Engineer: The target is the Nakamurella protein annotated as Bacteriocin-protection, YdeI or OmpD-Associated: MITTAGIAVPDDMAEALGRDAGALEAFQDLRPTDQREFVDWLARPGAEARQAKLQQLGRRVRQHRHRPAPAD

The starting nanobody, numbered sequentially along its chain, is: QVQLVESGGGLVQAGGSLRLSCAASGSEFYPPYMGWYRQAPGKERELVAAIDSDGNTKYADSVKGRFTISRDNAKNTVYLQMNSLKPEDTAVYYCNFKLYEVIGKRWVKGSYWGKGTPVTVSS

Predicted structure:
């Protein structure tokens, strides 16, 4: 799945965002570099399991950026 | 396809109230972005109020404190409660819907408009 900013996201990440309209909107509003950082964070092996990261994704994306006012 | 059905417009005396409704159909999802715009004769269309999927709202300065936008996600419906109406609120009111659609492997931002509902506030 490819964002409007042109960033490719993994299928499981795309599914998680697709189930949460607020998270998808917040993720699409991020700068392309921040979108890449979330993709890399999800892909990173380490202490936190990927499924646990997916369940936190909506909260982390919302926290990462204050939403601009709803507009055009 | 997504279809928007507006209701609640009409003629009202200054100081009165109206409640506009806009229901979305043709999809099983909550739209991430719903808004009300208005256009008076000879003027440009302007944003009146908007609400996102998390319930965050924005208002035009001219309506703050008088108008309230809300949404009912179970009914895919957005409302505009208009109180303390003034003659300058006379316009055609349009609901607007923004959502992400999937085309191929891409998210594409779509925008849908209602046909408009006229509101006339008499002095």
């Amino acid at each position: 799945m490819i964002t409007t900013a042109g960033i490719a996201v993994p299928d499981d990440m795309a599914e998680a965002l697709g189930r949460d309209a607020g998270a998808l909107e917040a993720f699409q509003d991020l700068r392309p570099t921040d979108q890449r950082e979330f993709v890399d964070w999800l892909a990173r092996p380490g202490a936190e399991a990927r499924q646990a990261k997916l369940q936190q994704l909506g909260r982390r994306v919302r926290q990462h950026r204050h939403r601009p006012a709803p507009a055009d | 396809q997504v279809q928007l059905v507006e209701s609640g417009g009409g003629l009202v005396q200054a100081g009165g109230s109206l409640r506009l409704s806009c229901a979305a159909s043709g999809s099983e999802f909550y739209p991430p972005y719903m808004g009300w715009y208005r256009q008076a004769p000879g003027k440009e269309r302007e944003l009146v109020a908007a609400i996102d999927s998390d319930g965050n709202t924005k208002y035009a300065d001219s309506v703050k404190g008088r108008f309230t936008i809300s949404r009912d996600n179970a009914k895919n419906t957005v409302y505009l409660q208009m109180n303390s109406l003034k003659p300058e609120d006379t316009a055609v009111y349009y609901c607007n819907f923004k959502l992400y659609e999937v085309i191929g492997k891409r998210w594409v931002k779509g925008s849908y408009w209602g046909k408009g509902t006229p509101v006339t506030v008499s002095s």

Analyst: All structures and binding effects here are computed, and none is measured.

Engineer: What does K58H/K98W do to the binder?

Analyst: The predicted effect is negative. Lys58 in CDR2 rests on target Pro70, and Lys98 in CDR3 on target Asp72. Neither replacement keeps a steady contact, perhaps because rings cannot follow the end of the target chain as flexible lysines can.

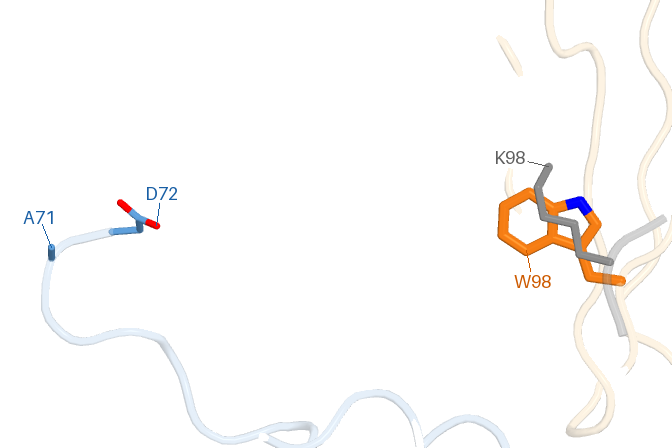
K98W near target Ala71 and Asp72, with the old side chain gray, the new one orange and target residues blue. Each close-up shows one of several predicted models, with close polar atoms joined by dashes; the text goes by what most predictions agree on, which may be fewer bonds.

Engineer: How about D52M/S53T, in CDR2?

Analyst: This variant is predicted to bind worse. Position 52 only grazes target Glu25 either way. Ser53 hydrogen-bonds to the backbone of target Gly22, which threonine merely brushes, and binder Asp54 loses its salt bridge to target Arg62. Either substitution could be responsible.

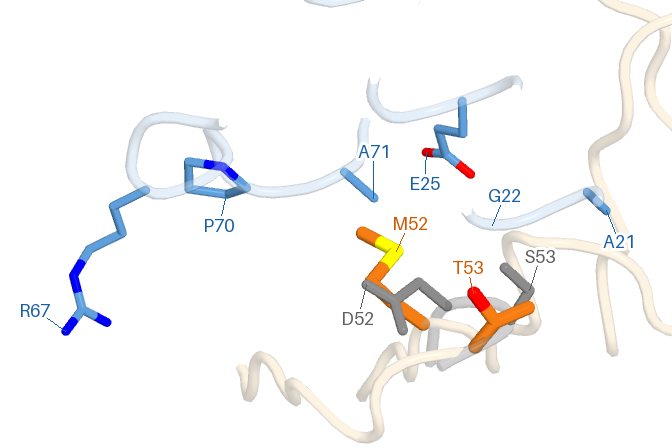
D52M/S53T with target Ala21, Gly22 and Glu25.

Engineer: What happens with Y33P/D54E?

Analyst: Predicted binding is much weaker, with no reliable placement on the target. In the parent sequence, Tyr33 in CDR1 lies against target Pro70 and Ala71 and hydrogen-bonds to their backbone, while Asp54 pairs with target Arg62. Proline has no hydroxyl and glutamate moves the charge outward, so both could contribute.

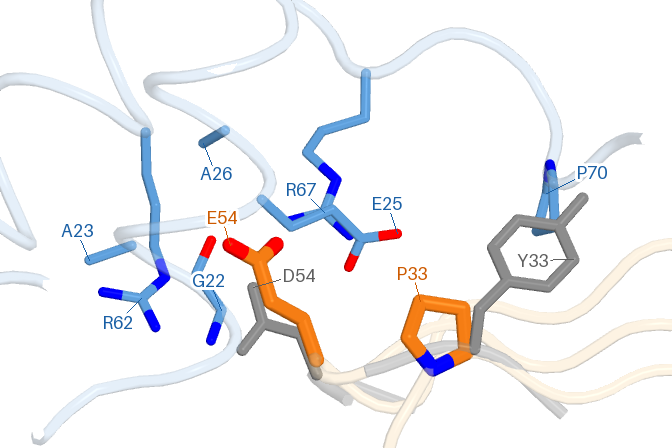
Y33P/D54E laid onto the parent's pose, with target Glu25, Arg62 and Pro70.

Engineer: And G104R, in CDR3?

Analyst: It is expected to reduce affinity sharply, leaving the binding mode uncertain. Gly104 has no steady contact with the target, so the contacts do not explain this.

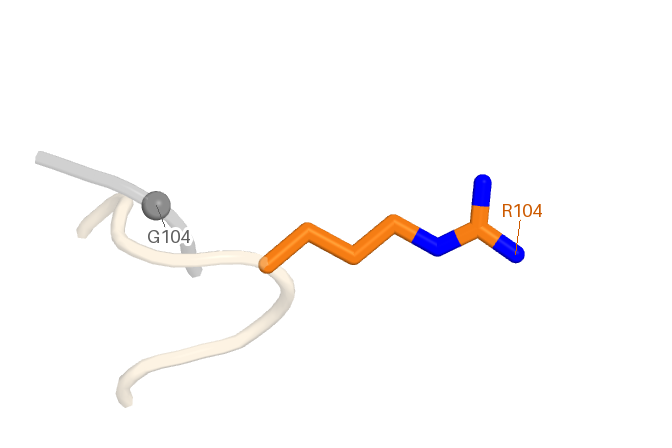
G104R laid onto the parent's pose, with no target residue close enough to draw.

Engineer: What about R106W, in the same loop?

Analyst: The predicted effect is strongly negative. Arg106 leans on target Ile2, between binder Lys105 and Trp107, which both form backbone hydrogen bonds with that residue. With tryptophan, no convincing complex emerges. A broad, rigid ring may fit this strand pairing less well than a flexible chain.

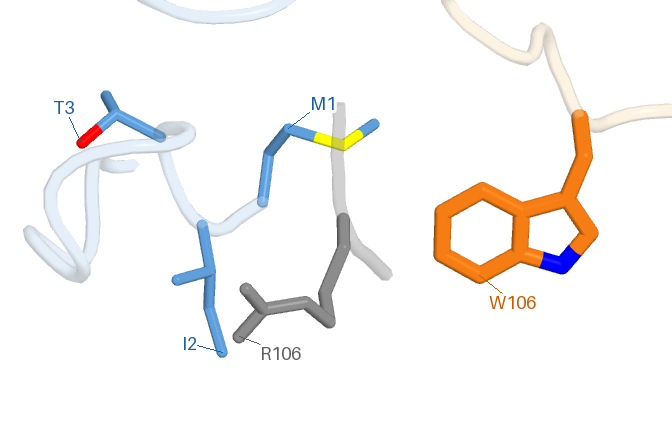
R106W laid onto the parent's pose, with target Met1, Ile2 and Thr3.

Engineer: How does S53K fare?

Analyst: It is predicted to diminish binding. In place of serine's hydrogen bond to target Gly22, lysine lies across target Gly22, Glu25, Ala26 and Arg65, bringing two positive charges close together. The binder shifts, and its Asp54 loses the salt bridge to target Arg62. Extra length and repulsion plausibly outweigh the added packing.

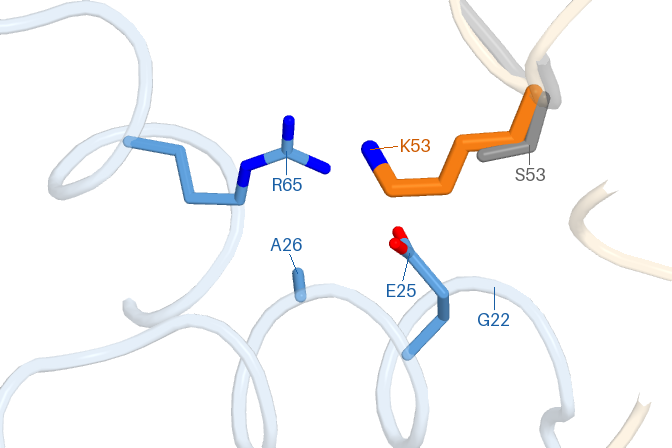
S53K with target Gly22, Glu25, Ala26 and Arg65, the old binder laid onto the new pose.

Engineer: What comes of D52E/R106N?

Analyst: The variant is predicted to bind far worse, and its position is unresolved. Binder Asp52 only skims target Glu25, but a longer acid could bring like charges closer. Asparagine is short and polar, probably a poor substitute for Arg106 against nonpolar target Ile2. The two effects cannot be separated.

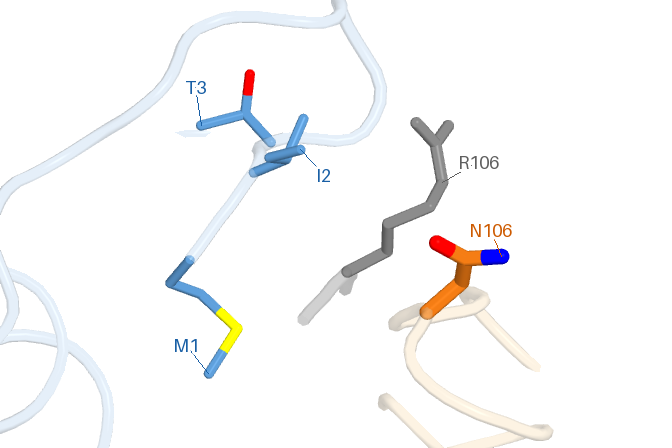
R106N laid onto the parent's pose, with target Met1, Ile2 and Thr3.

Engineer: Suppose the substitutions are Y30W/S53P.

Analyst: Predicted binding is far weaker, with no dependable pose. Tyr30 in CDR1 has just a glancing contact with target Ala21, and tryptophan adds bulk there. Proline removes the hydroxyl of binder Ser53, which hydrogen-bonds to target Gly22, and may also distort CDR2.

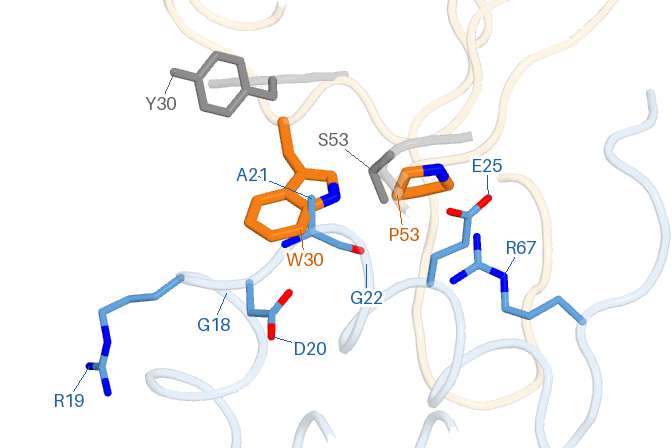
Y30W/S53P laid onto the parent's pose, with target Gly18, Ala21 and Gly22.

Engineer: What does P32A/W107G do?

Analyst: It is expected to reduce affinity greatly, and no trustworthy complex forms. Binder Pro32 touches target Glu25, while Trp107 nestles among target Met1, Thr3, Val9, Ala14, Leu24 and Gln28. Glycine would leave that largely nonpolar pocket empty. This seems the likelier cause, though it is not isolated.

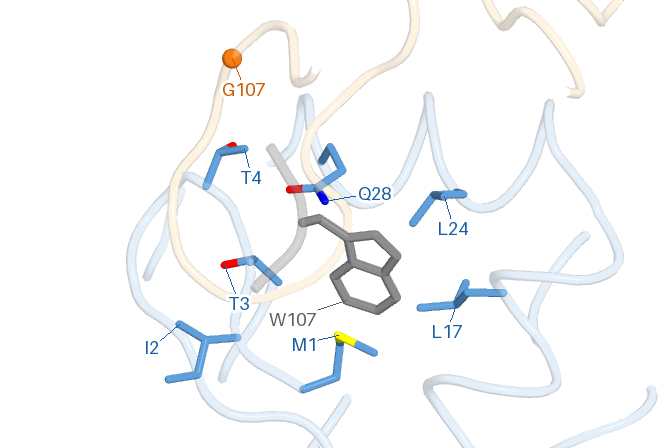
W107G laid onto the parent's pose, with target Met1, Thr3, Leu24 and Gln28.

Engineer: And Y30F/Y100K?

Analyst: The predicted effect is heavily negative, and the docking becomes uncertain. Binder position 30 loses only a hydroxyl. Tyr100 in CDR3 covers target Thr4, Leu24 and Gln28, and lysine would offer a charge in place of that flat ring. Either change may matter.

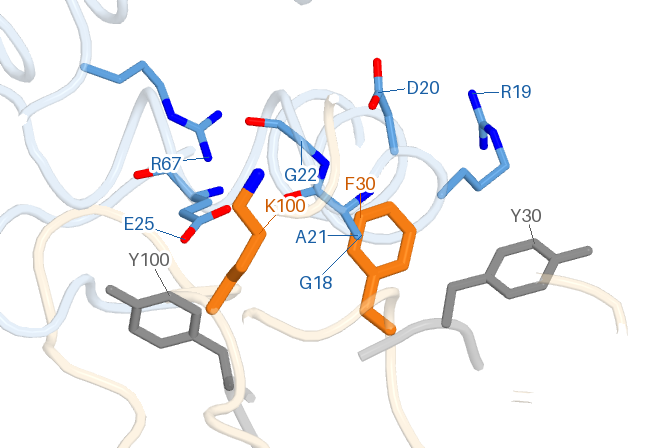
Y30F/Y100K laid onto the parent's pose, with target Gly18, Ala21 and Glu25.

Engineer: How does P32I/R106M compare?

Analyst: It is predicted to boost binding and becomes the parent sequence. Binder Ile32 still touches target Glu25, and Met106 still rests on target Ile2. Elsewhere, binder Tyr30 gains packing on target Leu24 and the Trp107 backbone gains a hydrogen bond to target Thr4, although Tyr100 loses contact with Thr4. Flexible, uncharged methionine should suit an isoleucine neighbor, and Ile32 may reseat CDR1, but neither earns the credit alone.

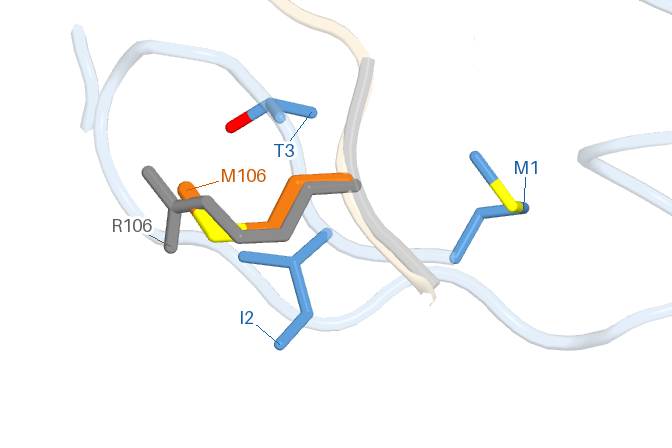
R106M with target Met1, Ile2 and Thr3.

Engineer: What does G104R do in this background?

Analyst: Predicted binding is about unchanged, and the parent sequence keeps glycine. Arg104 makes no steady target contact, though binder Asp54 gains a salt bridge to target Arg65. The earlier penalty evidently depends on the surrounding sequence.

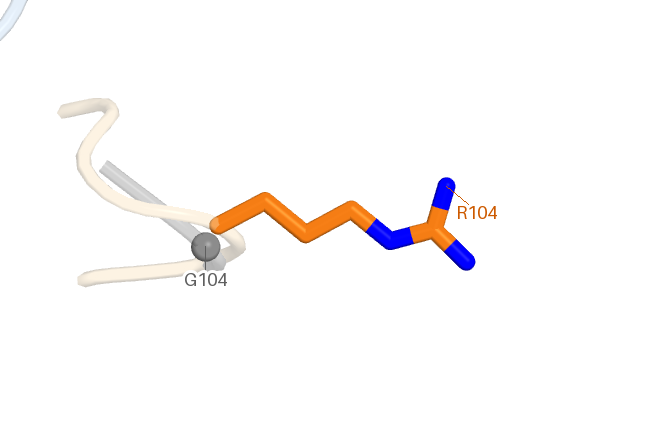
G104R, with no target residue near enough to show.

Engineer: What about S53R/W107L?

Analyst: This variant is predicted to bind much worse, with no credible placement. Binder Ser53 now touches target Ala21 and hydrogen-bonds to Glu25, a setting that arginine may crowd. Leucine is nonpolar but probably too small to span the pocket from target Met1 to Gln28 as Trp107 does.

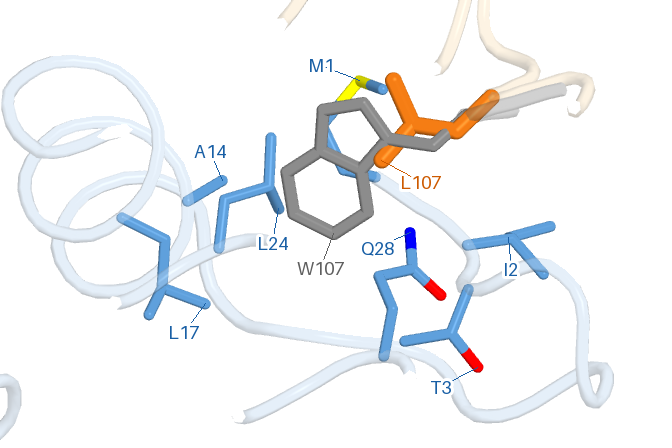
W107L laid onto the parent's pose, with target Met1, Ala14, Leu24 and Gln28.

Engineer: And T57I, in CDR2?

Analyst: It is expected to enhance affinity, so it joins the parent sequence. Neither threonine nor isoleucine contacts the target steadily. However, binder Ser53 gains a backbone-to-backbone hydrogen bond with target Gly22 and packs against Glu25. The benefit appears indirect, perhaps through the way the loop sits.

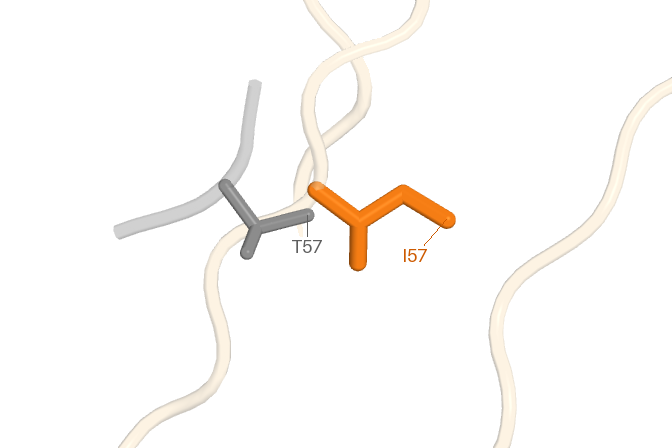
T57I, with no target residue within drawing range.

Engineer: What is the effect of Y30F/S53Y?

Analyst: It is predicted to diminish binding substantially. Binder Phe30 keeps tyrosine's contacts with target Gly18 and Leu24. Tyr53 touches target Gly22, Glu25 and Arg65 and hydrogen-bonds to Arg65, but gives up serine's hydrogen bonds to Gly22 and Glu25. Binder Tyr100 gains packing and a hydrogen bond with Glu25, yet the new contacts apparently do not compensate.

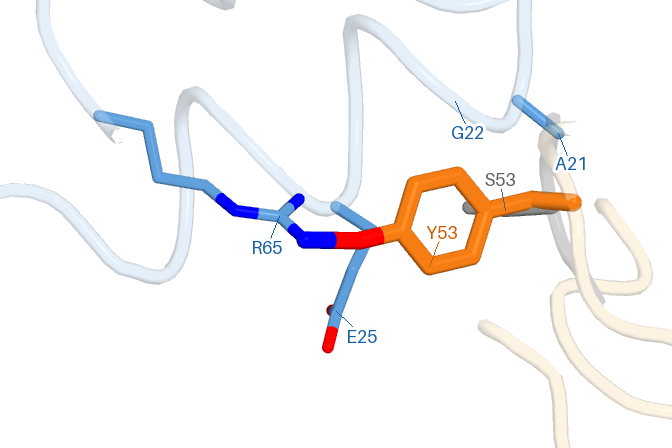
S53Y with target Ala21, Gly22, Glu25 and Arg65.

Engineer: How about Y30E/Y100L?

Analyst: Predicted binding is much weaker, and the pose is in doubt. Two binder rings disappear: Tyr30 from target Gly18 and Leu24, and Tyr100 from Leu24 and Gln28. Glutamate would put charge beside nonpolar surface, and leucine would likely cover less of the helix.

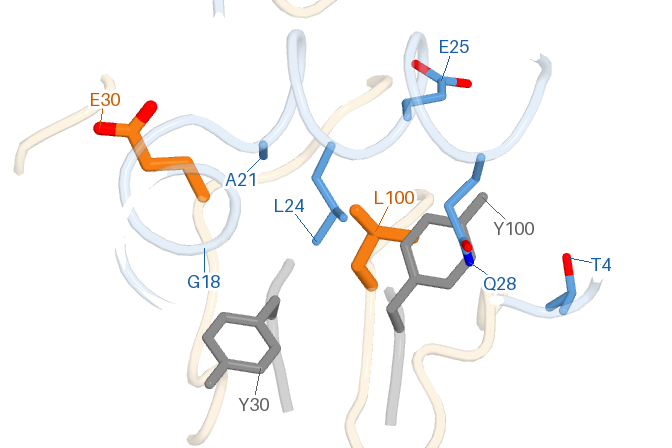
Y30E/Y100L with target Gly18, Leu24 and Gln28.

Engineer: What happens with Y30G/K105V?

Analyst: The predicted effect is severely negative, with no well-defined binding mode. Glycine removes the binder's ring from target Gly18 and Leu24. Binder Lys105 bonds to target Ile2 through its backbone, which valine could in principle also do. That makes position 30 the more obvious suspect, without clearing valine.

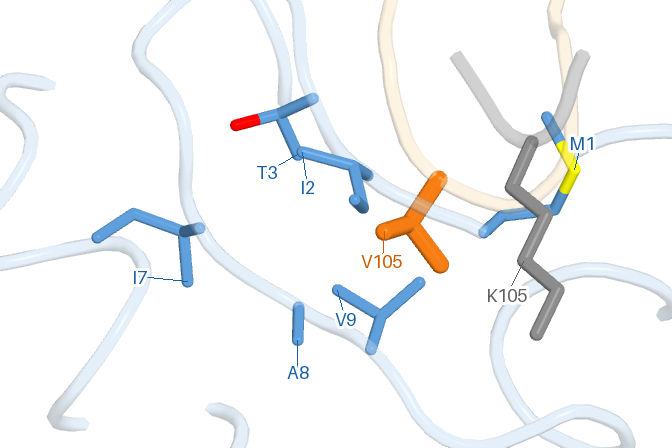
K105V laid onto the parent's pose, with target Met1, Ile2 and Thr3.

Engineer: And P31R, in CDR1?

Analyst: It is expected to reduce affinity considerably. Proline and arginine both hardly reach target Ala21, so contacts offer no explanation. Proline's rigidity may help position its binder neighbors, Tyr30 and Ile32.

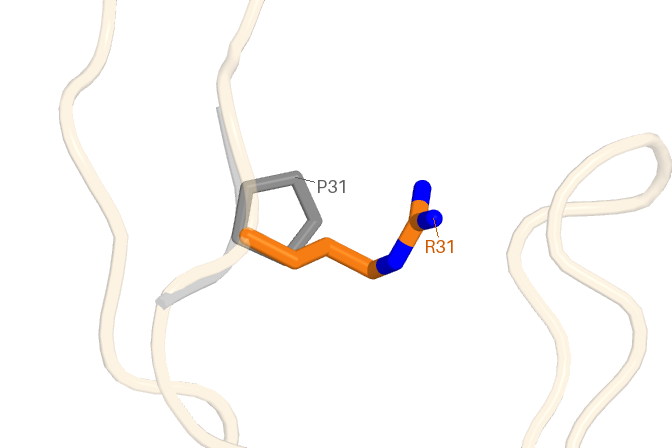
P31R, with no target residue close enough to appear.

Engineer: What does Y30N/I32L do?

Analyst: It is predicted to bind far worse. Binder Asn30 trades packing on target Gly18 and Leu24 for a hydrogen bond to the Arg19 backbone, while Leu32 touches target Ala21 as well as Glu25. Binder Tyr100 gains packing on Glu25, and Lys109 a salt bridge to it. Binder Ser53 loses its Ala21 contact and its hydrogen bond to Glu25, and swaps its backbone-to-backbone bond with Gly22 for another hydrogen bond to that backbone. The gains seem not to replace the original fit.

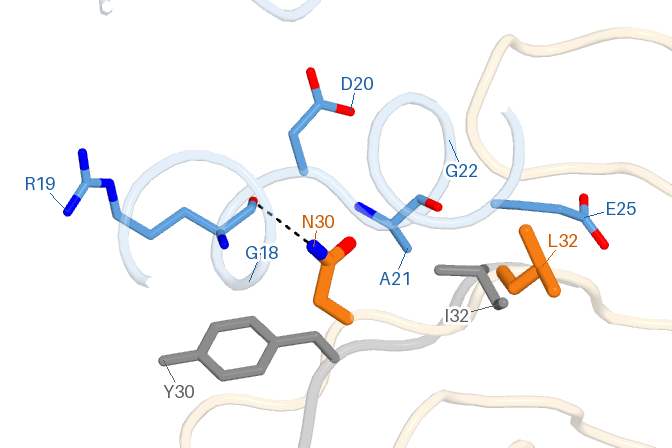
Y30N/I32L with target Gly18, Arg19, Ala21 and Glu25, the old binder laid onto the new pose.

Engineer: Which design is best overall?

Analyst: The one carrying P32I/T57I/R106M, which is predicted to bind far better than the start, with a confidently modelled interface: QVQLVESGGGLVQAGGSLRLSCAASGSEFYPIYMGWYRQAPGKERELVAAIDSDGNIKYADSVKGRFTISRDNAKNTVYLQMNSLKPEDTAVYYCNFKLYEVIGKMWVKGSYWGKGTPVTVSS

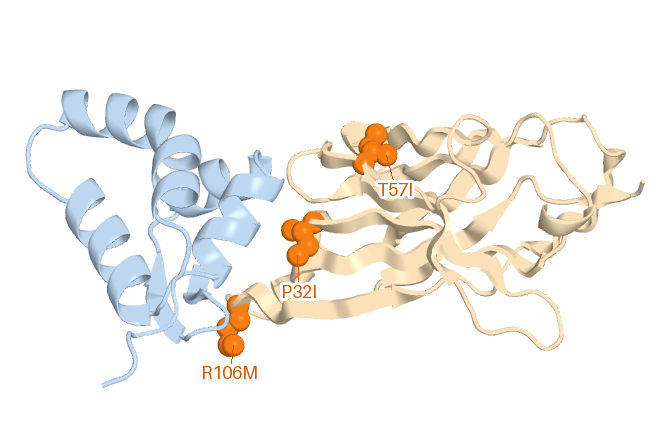
The whole final complex, with the target pale blue, the binder pale orange and the changed side chains as orange spheres.

Engineer: What does this target want from a binder?

Analyst: The predictions favor a CDR3 that pairs with the target's first strand. Binder Lys105 and Trp107 make backbone bonds to target Ile2, flexible Met106 lies against it, and Val102 covers target Met1. A large aromatic at 107 fills the pocket between strand and helices.

Along the helices, they favor binder Tyr30 and Tyr100 against target Leu24, rigid Pro31, and Ile32 against target Glu25. CDR2 does best with small Ser53 bonding to target Gly22 and Glu25, Asp54 pairing with target Arg62, and Ile57 helping indirectly. The starting contacts with target Pro70 to Asp72 are absent from the final interface.

The predictions argue against lysine or other bulk at binder position 53, tryptophan at 106, arginine at 31, and shrinking or charging the aromatics at 30, 100 and 107, although the evidence on those aromatics comes only from paired substitutions.